Side-chain requirements for a nanobody against a Methylomonas GGDEF domain

A binder to this site on a GGDEF domain-containing protein from Methylomonas must reconcile two kinds of chemistry. A helix presents nonpolar side chains interspersed with polar ones, while the flanking strands and loops expose backbone groups that need hydrogen-bond partners. All structures and effects on binding described here come from computation, not experiment.

Target sequence: MDIDRFKRINDSYGHIIGDNVIKFVASLMCQFAFPHHHVARYGGEELAIIMPDTTLEEAREICENIRAAMEKSHLRRKANNEVIGIVTISIGIARLQCGENVENFIIRADKALYQAKENGRNRVVC

Starting nanobody: EVQLVESGGGLVQPGGSLRLSCAASGRTSSIVIMGWFRQAPGKGRELVASILSNDSLMYYPDSVEGRFTISRDNAKRMVYLQMNSLRAEDTAVYYCAARVGPFGRGGYEYWGQGTQVTVSS

Numbering is sequential along each chain, without an antibody scheme. Initially, the binder's CDR2 and adjoining framework pair with the target backbone between Lys72 and Lys78, while CDR3 reaches the target's Cys30, His37 and Val39. Each candidate carries swaps in the binder and is compared with the parent, the best design so far.

1. Should Leu52Asn be adopted, the target is predicted to be held more weakly. In the parent this CDR2 leucine rests against the target's Asn20. The candidate has no reliable pose, so a cost from losing nonpolar surface is only an inference. Leucine stays.

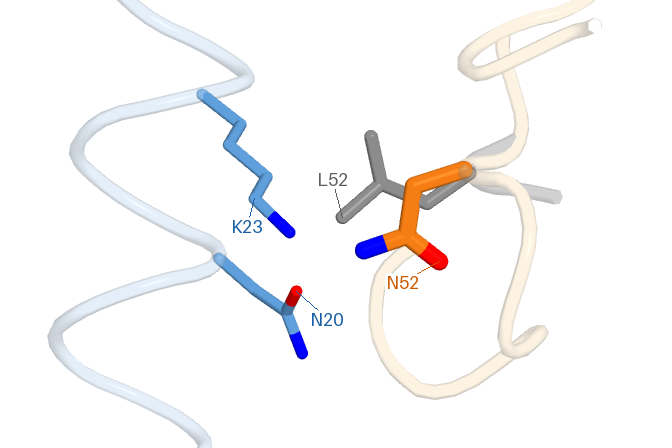
Leu52Asn beside target Asn20 and Lys23, with the old side chain gray, the new one orange and target residues blue. Each close-up shows one of several predicted models, with close polar atoms joined by dashes; a bond that most other predictions lack is treated as absent in the text.

2. For Ser56Ala, the computed outcome is binding on par with the parent. Alanine gives up a hydrogen bond to the target's Asn20 but still touches it and keeps the backbone bond to target Lys78. The hydroxyl appears dispensable, though the parent retains it.

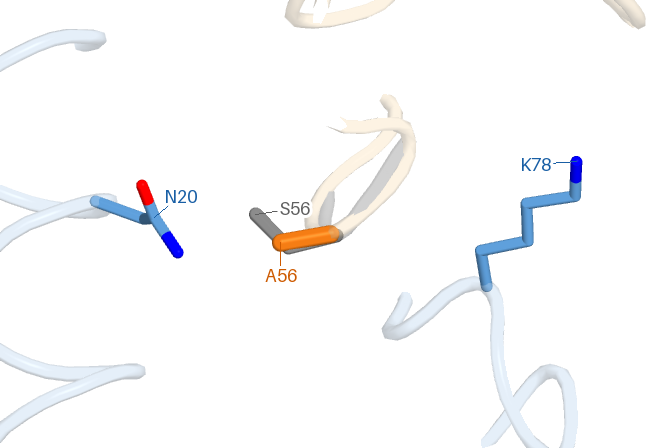
Ser56Ala with target Asn20 and Lys78.

3. The expectation is that Leu52Val/Asp55Glu/Met58Gln/Gly104Ser greatly weakens binding. The original residues touch the target's Asn20, form a salt bridge with its Lys78, and bond to its backbone at Arg76 and Val39, respectively. No dependable pose emerges, no single swap can be blamed, and all are discarded.

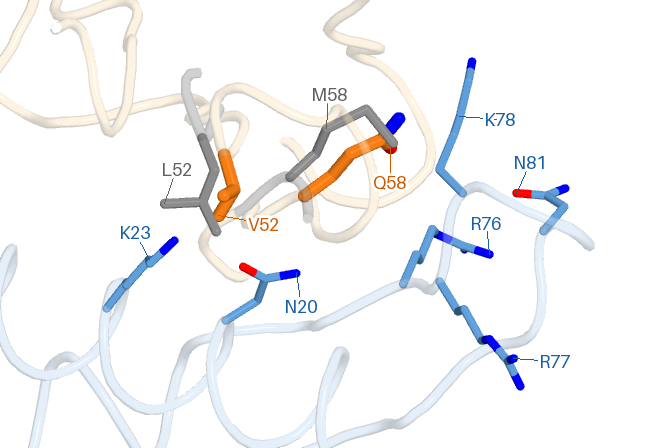
Met58Gln and Leu52Val with target Asn20, Lys23, Arg76 and Lys78.

4. With Tyr108Trp, the target should be held more tightly, according to the prediction. The CDR3 tyrosine grazes the target helix at Ser27 and Gln31, and tryptophan also brushes its Cys30. The broader ring may cover the helix better, although such light contacts explain little. This candidate becomes the parent.

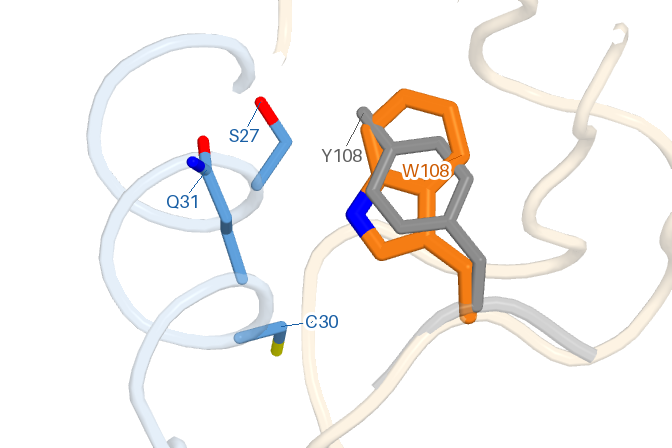
Tyr108Trp with target Ser27, Cys30 and Gln31.

5. Leu52Phe/Arg99Tyr/Arg105Ile/Gly106Leu yields a binder predicted to be looser than the parent. The new rings extend contact to the target's Lys23, Phe24 and Ser27, but binder positions 54, 105 and 106 lose hydrogen bonds to target Asn20, Pro35 and His37, respectively. Added packing apparently fails to repay these losses, and the set is dropped.

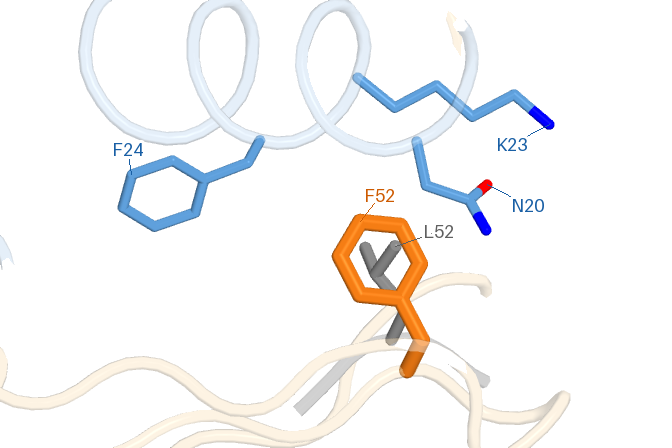
Leu52Phe with target Asn20, Lys23 and Phe24.

6. Gly107Leu is expected to weaken binding. Leucine meets the target's Pro35 but forfeits glycine's backbone bond to target Cys30, and the binder's Phe37 leaves target Gln31. A side chain here plausibly displaces the loop, so glycine remains.

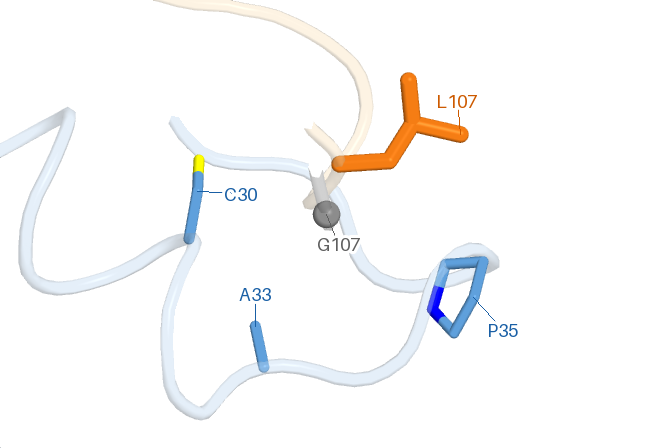
Gly107Leu with target Cys30, Ala33 and Pro35.

7. Should Pro102Leu be adopted, the modelled hold on the target stays about the same. Both residues lie against the target's Lys23, which the binder's Leu52 now also reaches. Proline's rigidity seems unnecessary, but the parent is unchanged.

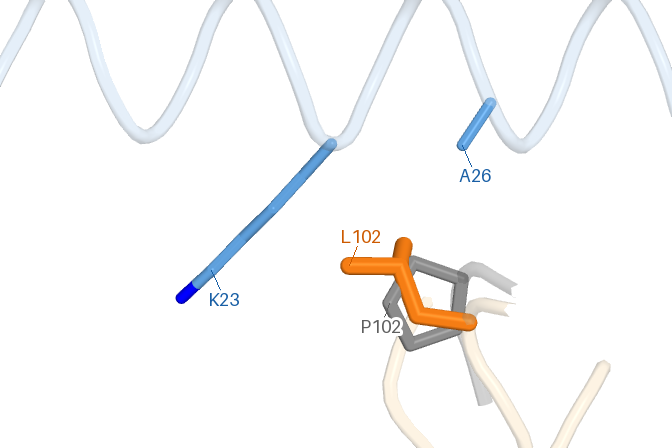
Pro102Leu with target Lys23 and Ala26.

8. For Leu52Met/Tyr59Phe/Arg99Ser/Phe103Leu, the computed outcome is far looser binding. In the parent, Tyr59 covers the target's Phe24, Ser73 and Leu75, and Phe103 lies among its Ala26, Val39, Ala40, Arg41 and Leu47. Losing the latter ring could be costly, but four swaps and an unresolved pose leave the cause open. None is kept.

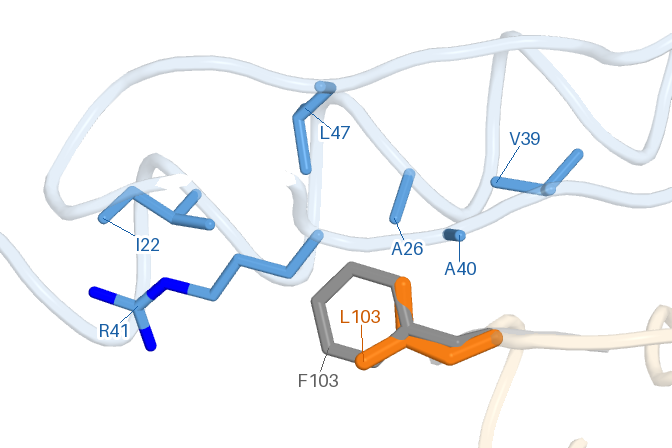
Phe103Leu with target Ala26, Val39, Ala40, Arg41 and Leu47.

9. The expectation is that Phe103Tyr leaves binding essentially unchanged. Tyrosine keeps the target's Ala26, Ala40 and Arg41 while slipping from its Val39 and Leu47. This recess seems to accept either ring, and the parent keeps phenylalanine.

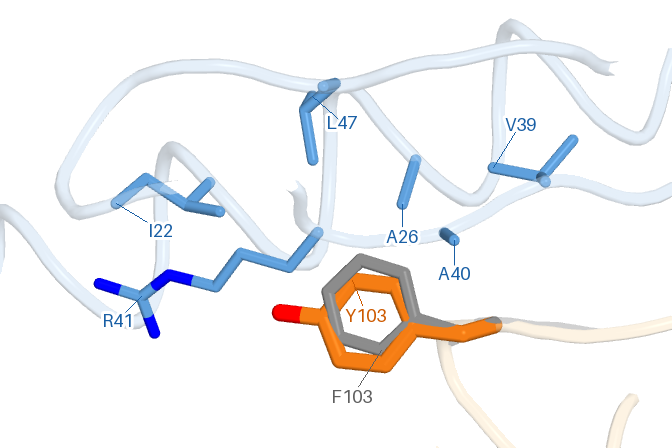
Phe103Tyr with target Ala26, Val39, Arg41 and Leu47.

10. If Gly106Lys is adopted, the target is predicted to be held far more weakly. Glycine bonds to the backbone of the target's His37, an approach that may leave little room for a long, charged side chain. The candidate cannot be placed with confidence and is set aside.

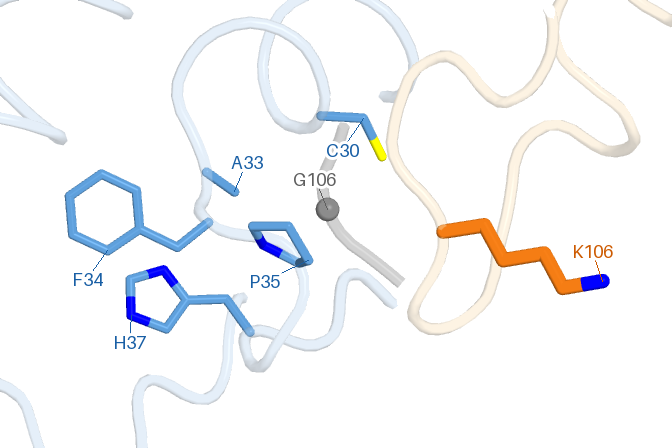
Gly106Lys laid onto the parent's pose, with target Cys30, Phe34 and His37.

11. Ser50Thr/Leu52Phe/Asp55Glu/Leu57Arg gives a binder computed to be much looser than the parent. Among the residues replaced, Leu57 nestles against the target's Asn20, Val21 and Leu75, largely nonpolar surroundings that may suit arginine poorly. Without a credible pose or separate swaps, that remains conjecture. The parent stands.

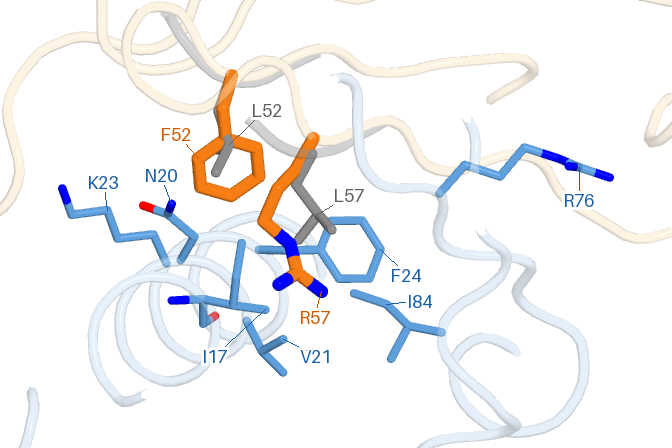
Leu57Arg and Leu52Phe laid onto the parent's pose, with target Asn20, Val21, Lys23 and Phe24.

12. Ser56Thr is expected to make little difference to binding. Threonine preserves the hydrogen bond to the target's Asn20 and the backbone bond to its Lys78. As with alanine, a small residue that maintains backbone pairing appears sufficient. Serine is retained.

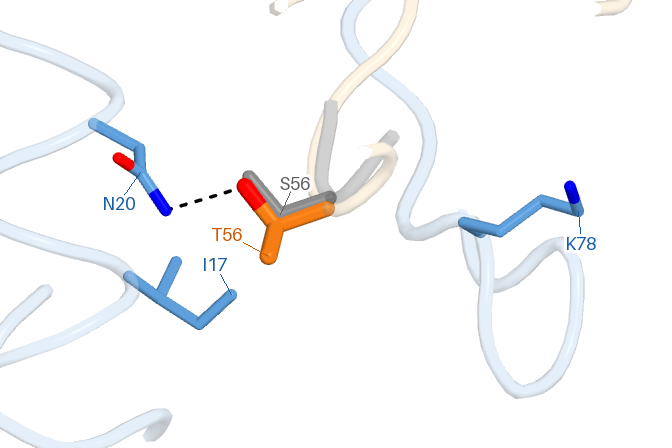
Ser56Thr with target Ile17, Asn20 and Lys78.

13. Should Gly106Leu be adopted, the predicted hold on the target weakens. Leucine keeps the backbone bond to the target's His37 and adds packing on its Met29, Cys30 and Val39. However, the binder's Gly107 loses its bond to target Cys30, and binder Phe37 leaves target Gln31. Bulk here seems to disturb neighbouring contacts, so glycine stays.

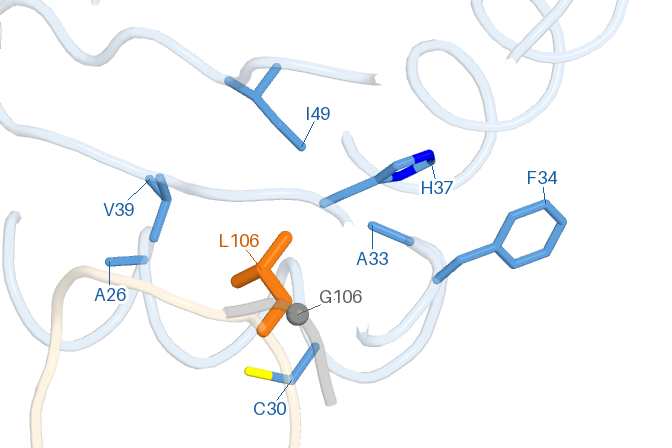
Gly106Leu with target Cys30, His37 and Val39.

14. For Tyr59Met/Pro102Leu/Phe103Tyr/Arg105Pro, the computed outcome is tighter binding. Met59 keeps tyrosine's partners and adds the target's Leu28, while Leu102 adds its Ala26. Tyr103 loses touch with target Leu47, and Pro105 gives up arginine's hydrogen bond to target Pro35. The swaps at 102 and 103 are each neutral alone, so flexible methionine may contribute, but it is never tested separately. All four enter the parent.

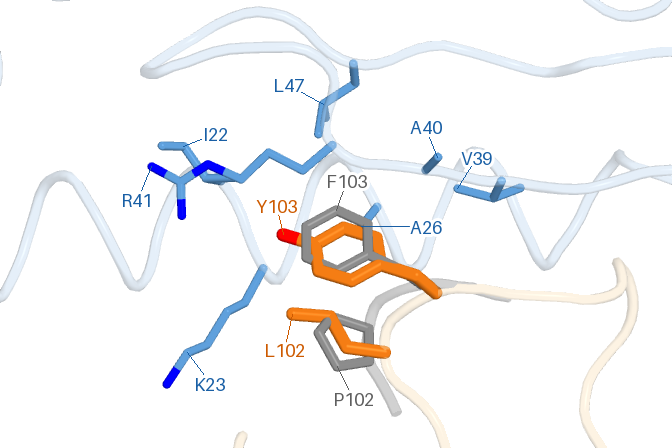
Phe103Tyr and Pro102Leu with target Lys23, Ala26, Val39 and Arg41.

15. The expectation is that the reversion Pro105Arg leaves binding about the same. Both residues only skim the target's Cys30, Pro35, His37 and His38. Proline therefore seems unnecessary for the preceding gain, although it remains in the parent.

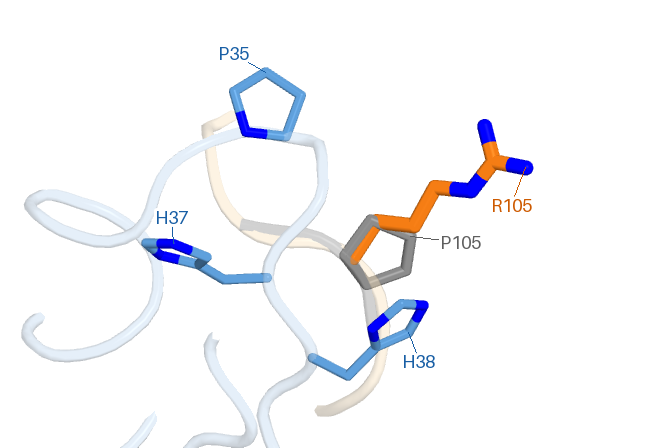
Pro105Arg with target Pro35, His37 and His38.

16. With Gly106Ala, the target is predicted to be held about as tightly. Alanine packs against the target's Cys30, Ala33 and His37 and keeps the backbone bond to His37, but bonds from binder positions 106 and 107 to target Phe34 and Ala33 disappear. A methyl group seems tolerable where leucine and lysine, in an earlier parent, are not. Glycine is kept.

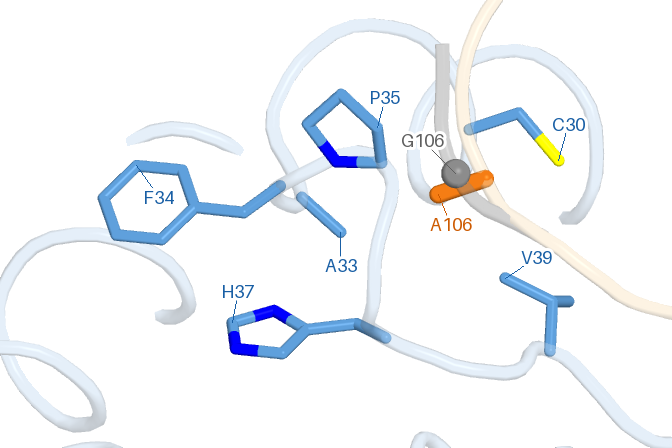
Gly106Ala with target Cys30, Ala33, Phe34 and His37.

17. Leu57Met yields a binder predicted to be tighter than the parent. Methionine retains the target's Asn20, Phe24 and Arg77, and exchanges its Val21 and Ile84 for Ile17 and Leu75. The unbranched chain may fit better between helix and strand. This candidate becomes the parent.

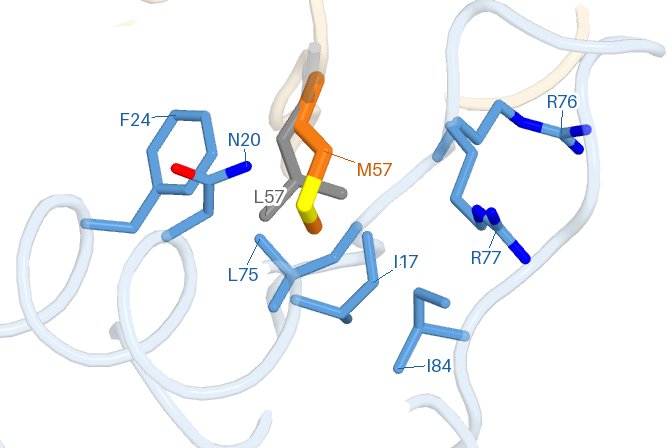
Leu57Met with target Ile17, Asn20, Phe24, Leu75 and Arg77.

18. Asp55Gly is expected to leave binding much as it is. Glycine abandons the salt bridge with the target's Lys78 and scarcely reaches that residue, while the binder's Met57 gains target Ile84. The ion pair may be worth little, as is common near solvent. Aspartate stays.

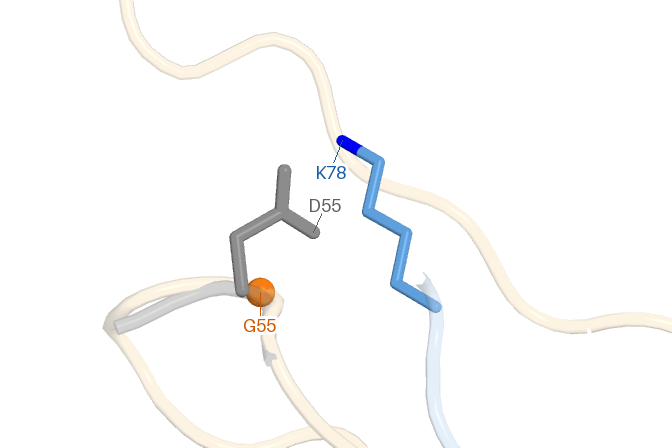
Asp55Gly with target Lys78.

The best design is candidate 17, carrying Leu57Met/Tyr59Met/Pro102Leu/Phe103Tyr/Arg105Pro/Tyr108Trp. It is predicted to bind far better than the starting nanobody, with moderate confidence in the modelled interface.

Final sequence: EVQLVESGGGLVQPGGSLRLSCAASGRTSSIVIMGWFRQAPGKGRELVASILSNDSMMMYPDSVEGRFTISRDNAKRMVYLQMNSLRAEDTAVYYCAARVGLYGPGGWEYWGQGTQVTVSS

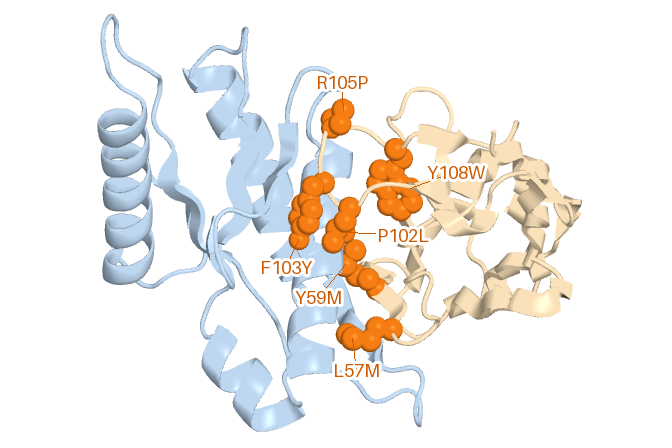
The final complex, with the target pale blue, the binder pale orange and side chains that differ from the start as orange spheres.

The predictions favor an interface with backbone pairing on both sides of the target helix. Binder positions 56, 58, 60 and 62 pair with target Lys78, Arg76, His74 and Lys72, while binder glycines 104, 106 and 107 bond to the target between Cys30 and Val39. Between these, the favored side chains are nonpolar: leucine at binder position 52, methionine at 57 and possibly 59 around target Phe24 and Leu75, and tryptophan at 108 beside target Cys30. Either phenylalanine or tyrosine serves at binder position 103, near target Ala26 and Arg41.

Binder positions 55, 56, 102 and 105 tolerate the single swaps tried. The predictions disfavor asparagine at 52, anything as large as leucine or lysine at 106, and leucine at 107, where extra packing appears to come at the expense of the loop's backbone bonds.